# Designing a minibinder for the ribonuclease P protein component

The target is the ribonuclease P protein component from a Planctomycetota bacterium.

Target sequence: MTSETTNQCLPRNVQLRSKRDYADVYANGVRVRGKYMRIVAAPTTKEVGARMGLSVGRKFESSAVSRNRVRRVLREAFRLQRHQLPALDLILIPNARGRSYRTPIIEDELLQLCADAWSKIEQG

Starting binder sequence: EEEEERRLRERIRGFIVLMRNYMRMLIRLLLRYLETGDEEALERAMRLYRRFLRVASNNFRRHILAGDDDDEEVDPDELDLDDEELERRFARPQ

Backbone model:
């Protein structure tokens, strides 16, 4: 088993795993919105490249099963796209309750949102 | 003491990566200006440089000079928080 992949989780090194990680994203990050989700994004402090955290709570969806399904789609989309993303630390926040979250759609939106975030960071 | 040094070394590495990421963006914009005359790229580079100074100074001060940060581990699989709750829990206190 490699440290980078596990059967049902992202590798640990591409996840935001400390209070510092989340605090830095909120302090330095920019926010952009799309159809299915919004993100908070800041340039990463890690060599691995893009990293992610999730914000999927009860206000978005009261059913734990449904929340876990959305988490799986978001994580899978990130896992598949991460090598194409800029070196950003991300918090992914779903917007669209009641929509069918499908991995290819989320992959495309993630790429678009990260490009938008990068451009926004460049604007100062 | 060894743990404190290890944490400091990691914070220094993080600062270096942060600088490198900003420098890559800045260099790309400056090269675009030189190659194409894109005045907007130069303006973005100037704004990016100002942002870099602000973010880098804060990072260096908080994590390297002060030495205090919350390296407390968070299990992302146990988080069940909406955006507002997550920000309140992990962002700097108001």
């Amino acid at each position: 088993m490699t440290s980078e992949t596990t059967n049902q989780c992202l590798p640990r090194n591409v996840q935001l795993r400390s209070k510092r990680d989340y605090a830095d994203v909120y302090a330095n990050g920019v926010r952009v919105r799309g159809k299915y989700m919004r993100i908070v994004a800041a340039p990463t402090t890690k060599e691995v490249g893009a990293r992610m955290g999730l914000s999927v709570g009860r206000k978005f969806e009261s059913s734990a099963v449904s929340r876990n399904r959305v988490r799986r789609v978001l994580r899978e989309a990130f896992r598949l796209q991460r090598h194409q993303l800029p070196a950003l630390d991300l918090i992914l926040i779903p917007n669209a309750r009641g929509r069918s979250y499908r991995t290819p759609i989320i992959e495309d939106e993630l790429l678009q949102l990260c490009a938008d975030a990068w451009s926004k960071i460049e604007q100062g | 003491e060894e743990e404190e040094e290890r944490r400091l070394r990691e914070r220094i590495r993080g600062f270096i990566v942060l600088m490198r990421n900003y420098m890559r963006m800045l260099i790309r914009l400056l090269l675009r200006y030189l190659e194409t005359g894109d005045e907007e790229a130069l303006e973005r580079a100037m704004r990016l440089y100002r942002r870099f100074l602000r973010v880098a100074s804060n990072n260096f001060r908080r994590h390297i000079l002060a030495g205090d940060d919350d390296d407390e581990e968070v299990d992302p699989d146990e988080l069940d928080l909406d955006d507002e709750e997550l920000e309140r829990r992990f962002a700097r206190p108001q």

Every structure and binding outcome here is a computational prediction, not a measurement.

## Trial 1

Problem: Binder N59, in helix 2, grazes target T45. Binder D83, opening helix 4, forms a salt bridge with target R38, makes a backbone hydrogen bond to S55 and touches I93. With N59→Y and D83→P, would you predict a stronger or weaker binder?

Solution: Stronger, so this becomes the parent sequence, the design on which further substitutions are made. Y59 rests against target T45, while P83 keeps only the I93 contact. Tyrosine offers more packing surface and proline suits a helix's first turn, so either could outweigh the lost polar bonds.

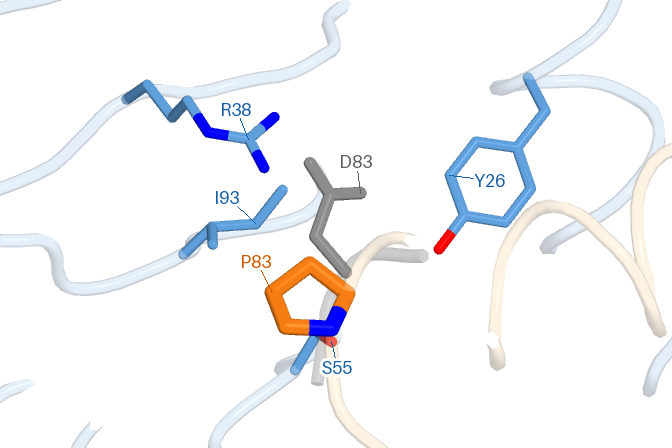
Binder D83→P near target R38, S55 and I93, with the old side chain gray, the new one orange and target residues blue. Dashes in these pictures mark polar contacts in a single prediction; the text follows the consensus of the predictions, so the two can differ.

## Trial 2

Problem: Binder N21, in helix 1, hydrogen-bonds to the backbone of target T44. How does predicted affinity change with N21→R?

Solution: It rises, and R21 is kept. Arginine preserves that bond, adds one to the backbone of target K46, and lies against T44 and A87. Its length and multiple hydrogen-bond donors probably let it engage more of this loop.

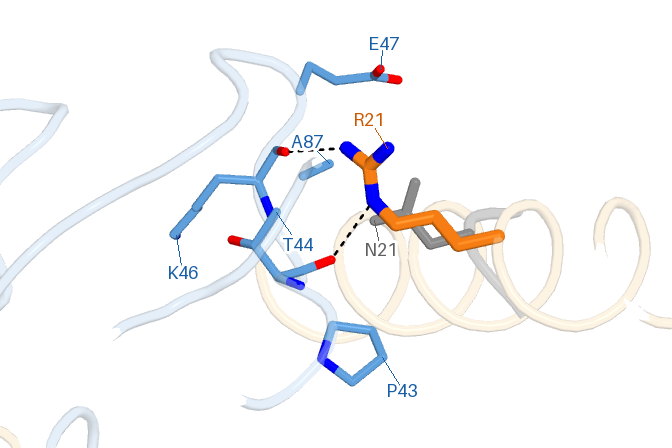
Binder N21→R beside target T44, K46 and A87.

## Trial 3

Problem: Binder H63, in helix 2, leans on target R20 and hydrogen-bonds to it and to D24. What's the verdict on H63→N?

Solution: Neutral. Predicted binding is about the same, and the parent sequence stands. N63 still touches and bonds to target R20 but misses D24. The small amide seems to cover enough of histidine's polar role.

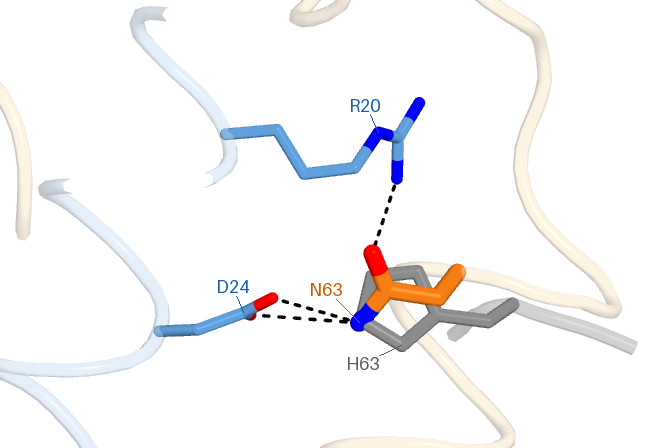
Binder H63→N with target R20 and D24.

## Trial 4

Problem: Binder L86, in helix 4, sits against target Y22. Could L86→Q weaken the predicted interaction?

Solution: Unlikely; it should strengthen it, and Q86 joins the parent sequence. Glutamine touches target Y22 and Y26 and hydrogen-bonds to Y26 and the L54 backbone. Nearby, binder L79 and L81 gain backbone bonds to target V56 and S55. The site apparently rewards a side chain that can both pack and bond.

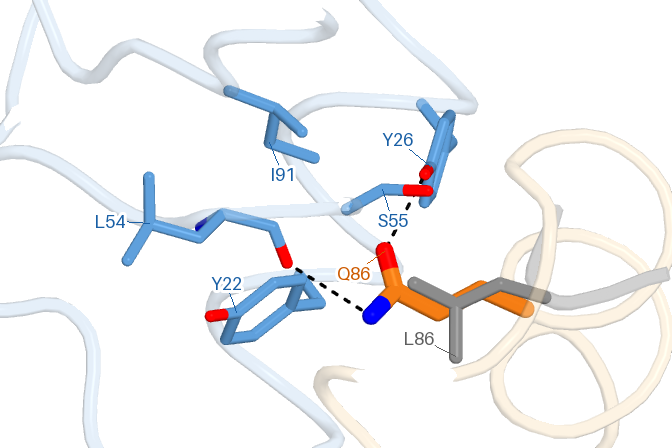
Binder L86→Q among target Y22, Y26 and L54.

## Trial 5

Problem: Binder D82, in the loop before helix 4, contacts target G57 and K59 and hydrogen-bonds to the backbone of R58 and K59. Would you expect D82→L to give a stronger or weaker binder?

Solution: Much weaker in the prediction, so D82 stays. Leucine abandons that loop for target Y26. Binder L79 also loses its bond to target V56, and binder E78 and D80 lose salt bridges to target K19 and R67. Aspartate probably anchors this whole stretch by accepting backbone hydrogen bonds, which leucine's side chain cannot do.

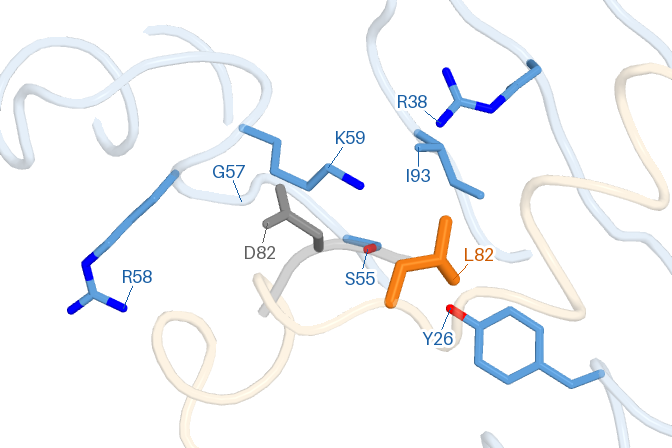
Binder D82→L with target Y26, G57, R58 and K59.

## Trial 6

Problem: Binder R28, in helix 1, forms a salt bridge with target E122. What does R28→K do to predicted affinity?

Solution: It holds steady, and R28 remains. Lysine only brushes target E122, so this bridge may contribute little, or a nearby positive charge may suffice.

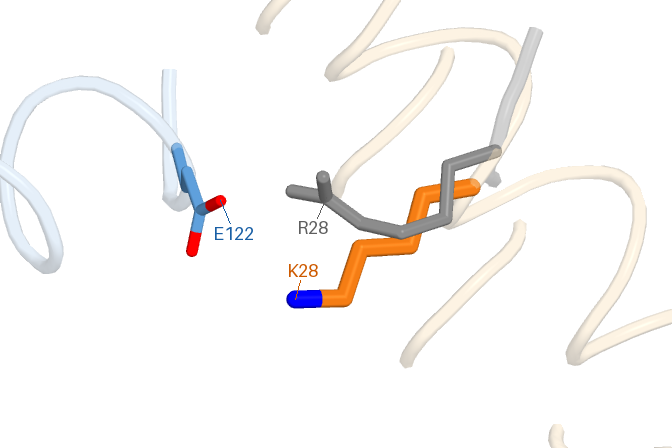
Binder R28→K next to target E122.

## Trial 7

Problem: Binder R51, in helix 2, has only faint contact with target N28, V30 and G124. How would you judge R51→I?

Solution: Unfavourable, with weaker predicted binding, so R51 stays. Isoleucine settles against target G124 alone. The contacts do not clearly explain the loss, though a flexible polar side chain may suit this spot better than a branched hydrophobic one.

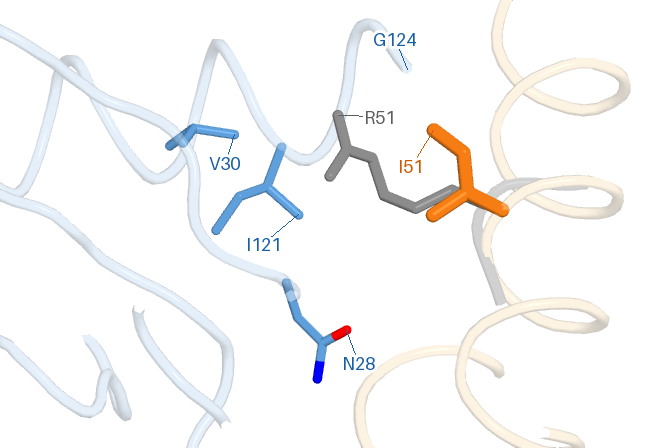
Binder R51→I near target N28, V30 and G124.

## Trial 8

Problem: Binder V55, in helix 2, rests on target N28. Could V55→I loosen the modelled interaction?

Solution: Unlikely; it should stay similar, and the parent sequence keeps V55. Isoleucine meets the same target residue, and its extra carbon seems to find nothing more to hold.

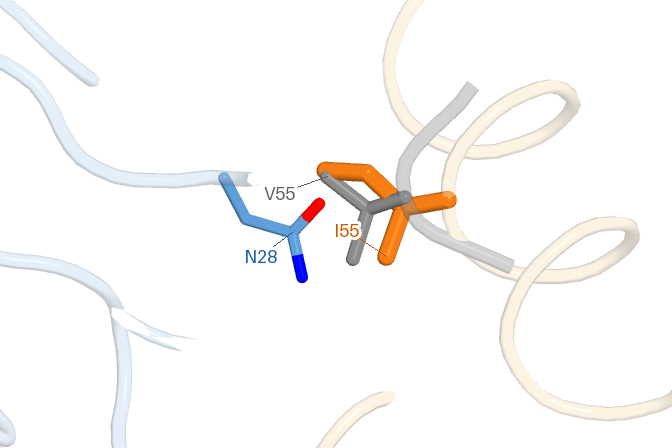
Binder V55→I against target N28.

## Trial 9

Problem: Binder V17, in helix 1, touches target T45 and E47. Binder R51 skims target N28, V30 and G124, and binder D80, in helix 3, forms salt bridges with target R67 and R71. Would V17→Y, R51→F and D80→R together make a stronger or weaker predicted binder?

Solution: Far weaker, and all are discarded. The binder can no longer be placed reliably, so there are no new contacts to read. R80 would plausibly repel the target's arginines, and the aromatic rings might crowd their sites, but the blame cannot be divided.

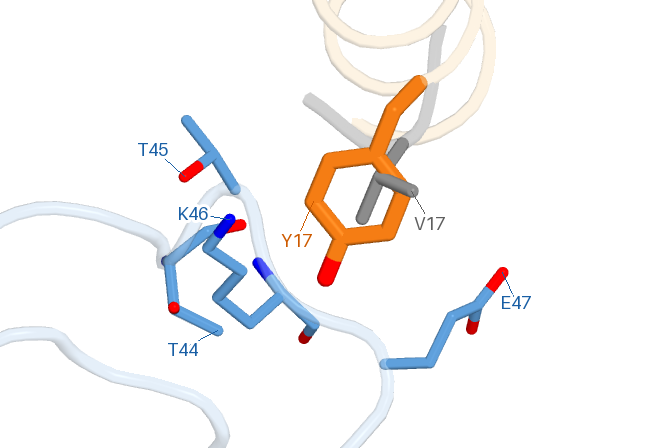
Binder V17→Y near target T45 and E47, with the variant laid onto the earlier design's pose.

## Trial 10

Problem: Binder L18, in helix 1, nestles against target P43 and T45. Describe the change in predicted affinity from L18→F.

Solution: It falls sharply, so L18 is retained. Phenylalanine keeps target T45 but loses P43. A rigid ring may fit poorly where leucine fits, although that lost contact hardly explains so large a drop.

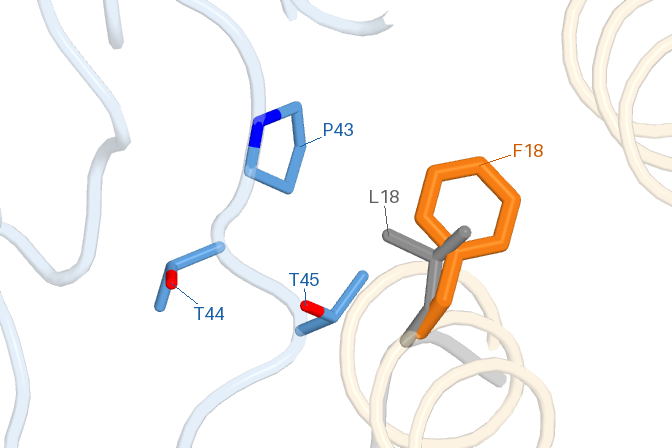
Binder L18→F beside target P43 and T45.

## Trial 11

Problem: Binder Q86 touches target Y22 and Y26 and hydrogen-bonds to Y26 and the L54 backbone. What's the verdict on Q86→V?

Solution: Unfavourable. Predicted binding weakens, and Q86 stays. Valine retains only packing with target Y26, and binder L81 loses its bond to target S55. Like leucine, valine has no polar tip, which supports the idea that glutamine's hydrogen bonds matter here.

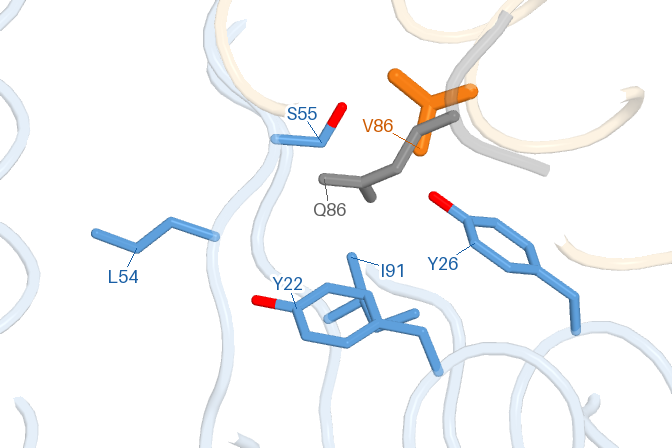
Binder Q86→V with target Y22, Y26 and L54.

## Trial 12

Problem: Binder R11, in helix 1, lies near the like charge of target R20. Binder A66, in a loop, has no lasting target contact, and binder E84, in helix 4, forms a salt bridge with target R38. Could R11→Y, A66→R and E84→Q weaken the predicted interaction?

Solution: Yes, they likely do, and none is kept. Y11 touches and hydrogen-bonds to target R20, while R66 and Q84 find no stable partner. Losing the R38 bridge and making the binder more positive against a basic target may outweigh the new bond, but no substitution is tested alone.

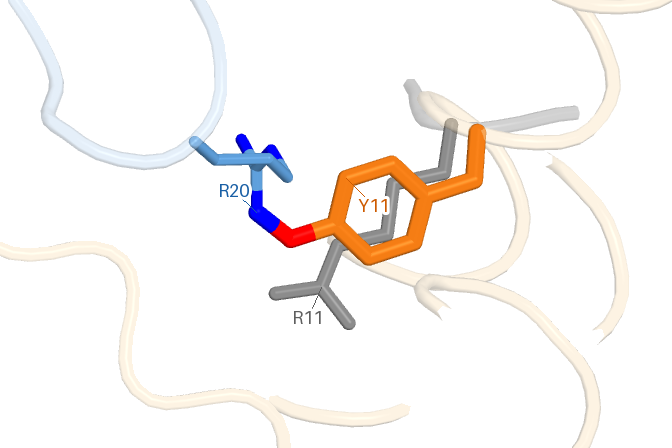
Binder R11→Y beside target R20.

## Trial 13

Problem: Binder L79, in helix 3, and L81, just after it, bond through their backbones to target V56 and S55, respectively. Binder D82 grips the target's G57–K59 loop. With L79→S, L81→E and D82→T, do you expect a stronger or weaker binder?

Solution: Weaker, by prediction, so the parent sequence stands. The binder shifts, S79 and E81 make only glancing contacts, and T82 touches target K59 without aspartate's hydrogen bonds. Binder E78 and D80 lose their salt bridges. This fits an anchoring role for D82, though the replaced leucines may matter too.

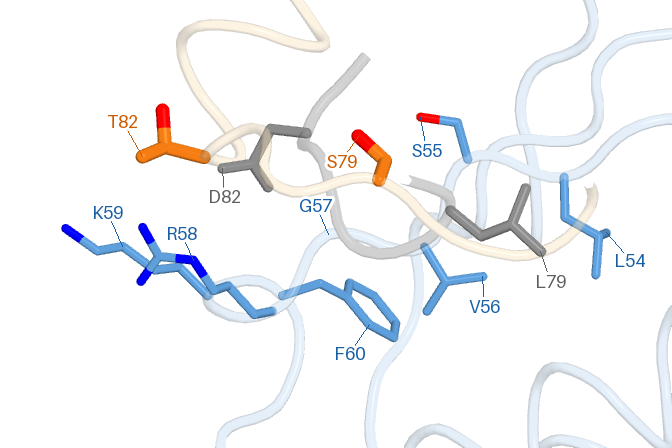
Binder L79→S and D82→T along target L54 to F60.

## Trial 14

Problem: In the current parent sequence, binder H63 contacts target R20 and D24 and hydrogen-bonds to D24. How does predicted affinity respond to H63→N now?

Solution: It rises, and N63 is adopted. Asparagine bonds to both target R20 and D24, as suits an amide that can accept and donate. Binder D71 also gains a salt bridge to target R20. The same substitution is neutral in trial 3, before Q86 arrives, so the benefit may depend on context or partly reflect variation between predictions.

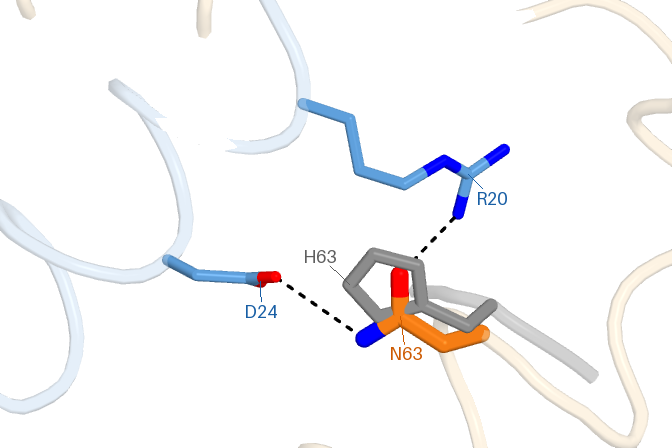
Binder H63→N with target R20 and D24.

## Trial 15

Problem: Binder V17 touches target T45 and E47, while binder E1, at the chain's start, and M19, in helix 1, make no persistent target contact. What's your verdict on E1→D, V17→I and M19→V?

Solution: Favourable. Predicted binding improves, and all three carry forward. I17 adds target K46 to its contacts, and binder Y59 now meets target D24. D1 and V19 remain unengaged. A snugger fit from isoleucine is plausible, but indirect effects from the others cannot be excluded.

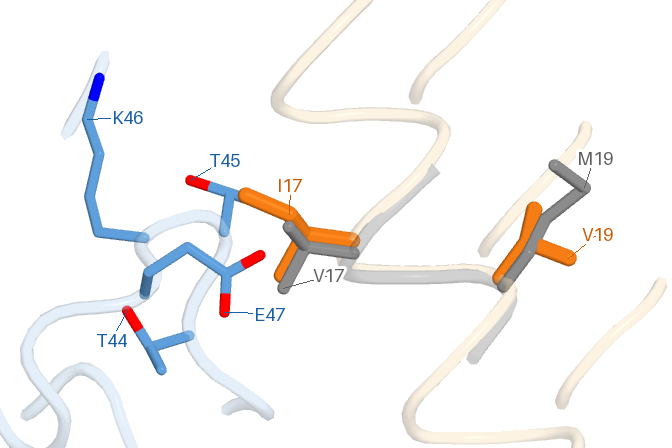
Binder V17→I and M19→V with target T45, K46 and E47.

## Trial 16

Problem: Binder E4, early in helix 1, has no regular contact with the target. Could E4→R weaken the predicted interaction?

Solution: Unlikely; it should remain comparable, and E4 stays. R4 finds no partner either, so this position is probably too remote to matter much. Binder D69 loses its salt bridge to target R20 without evident cost.

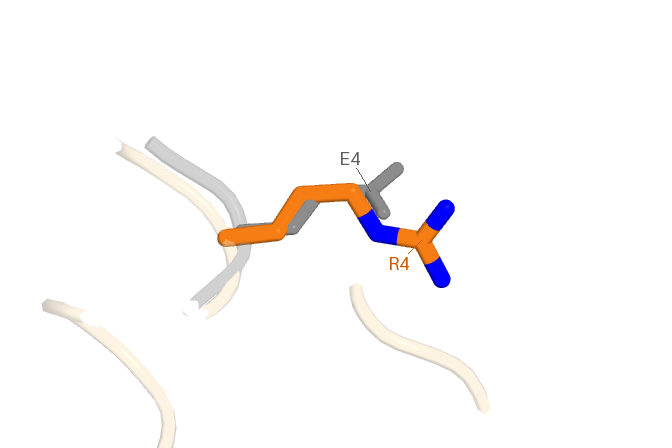
Binder E4→R, with no target residue close enough to draw.

## Trial 17

Problem: Binder R11 touches target R20, binder N63 hydrogen-bonds to target R20 and D24, and binder F90, in helix 4, lies against target K19 and Y22. Would R11→F, N63→H and F90→L yield a stronger or weaker predicted binder?

Solution: Much weaker, so the parent sequence is unchanged. F11 loses steady contact, H63 only grazes target R20, and L90 keeps phenylalanine's partners. Binder Y59 and D69 let go of target D24 and R20, respectively. Erosion of this polar patch is a likely contributor, but no single substitution can be blamed.

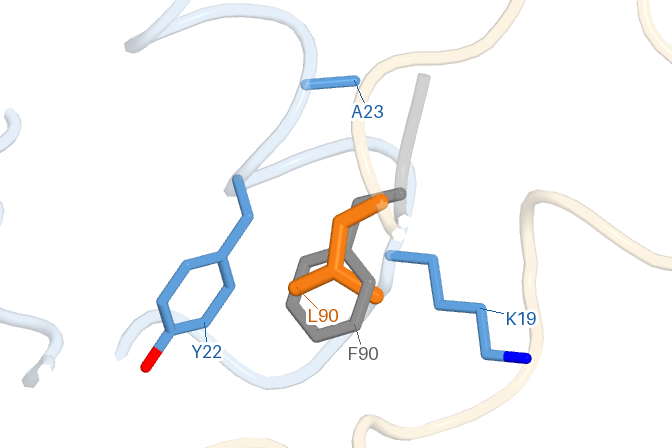
Binder F90→L near target K19, Y22 and A23.

## What this target wants from a binder

The best design comes from trial 15 and is predicted to bind far better than the starting sequence. It carries E1→D, V17→I, M19→V, N21→R, N59→Y, H63→N, D83→P and L86→Q.

Final binder sequence: DEEEERRLRERIRGFIILVRRYMRMLIRLLLRYLETGDEEALERAMRLYRRFLRVASNYFRRNILAGDDDDEEVDPDELDLDPEEQERRFARPQ

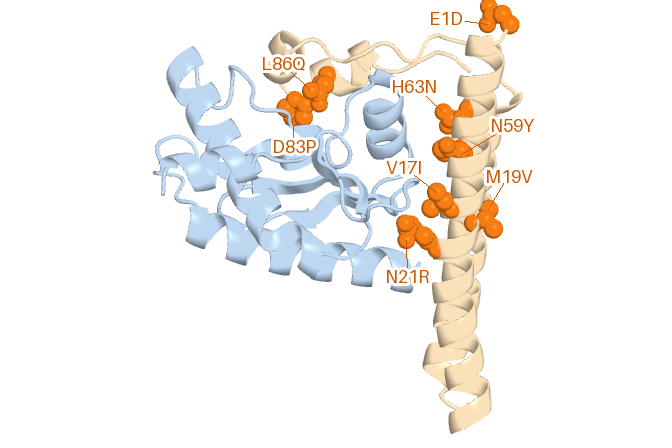
The final complex, with the target pale blue, the binder pale orange and the side chains that differ from the start as orange spheres.

The predictions favor side chains that hydrogen-bond to the target's backbone. Binder D82 holds target R58 and K59, binder Q86 bonds to target L54 as well as the Y26 side chain, and binder R21 reaches target T44 and K46. Hydrophobic replacements at binder positions 82 and 86 lower predicted affinity.

Along target P43–E47, they favor aliphatic residues of moderate size: leucine rather than phenylalanine at binder position 18 and, less certainly, isoleucine at 17. Binder Y59 and P83 are supported only as a pair. At target R20 and D24, binder N63 matches or beats histidine.

The target's basic surface appears to want acidic partners, with binder D80 facing target R67 and R71 and binder E84 facing target R38, though both are replaced only alongside other substitutions. Binder positions 4, 28 and 55 tolerate the changes tried. The predictions argue against isoleucine in place of binder R51 and, above all, against disturbing the D82 anchor or putting phenylalanine at position 18.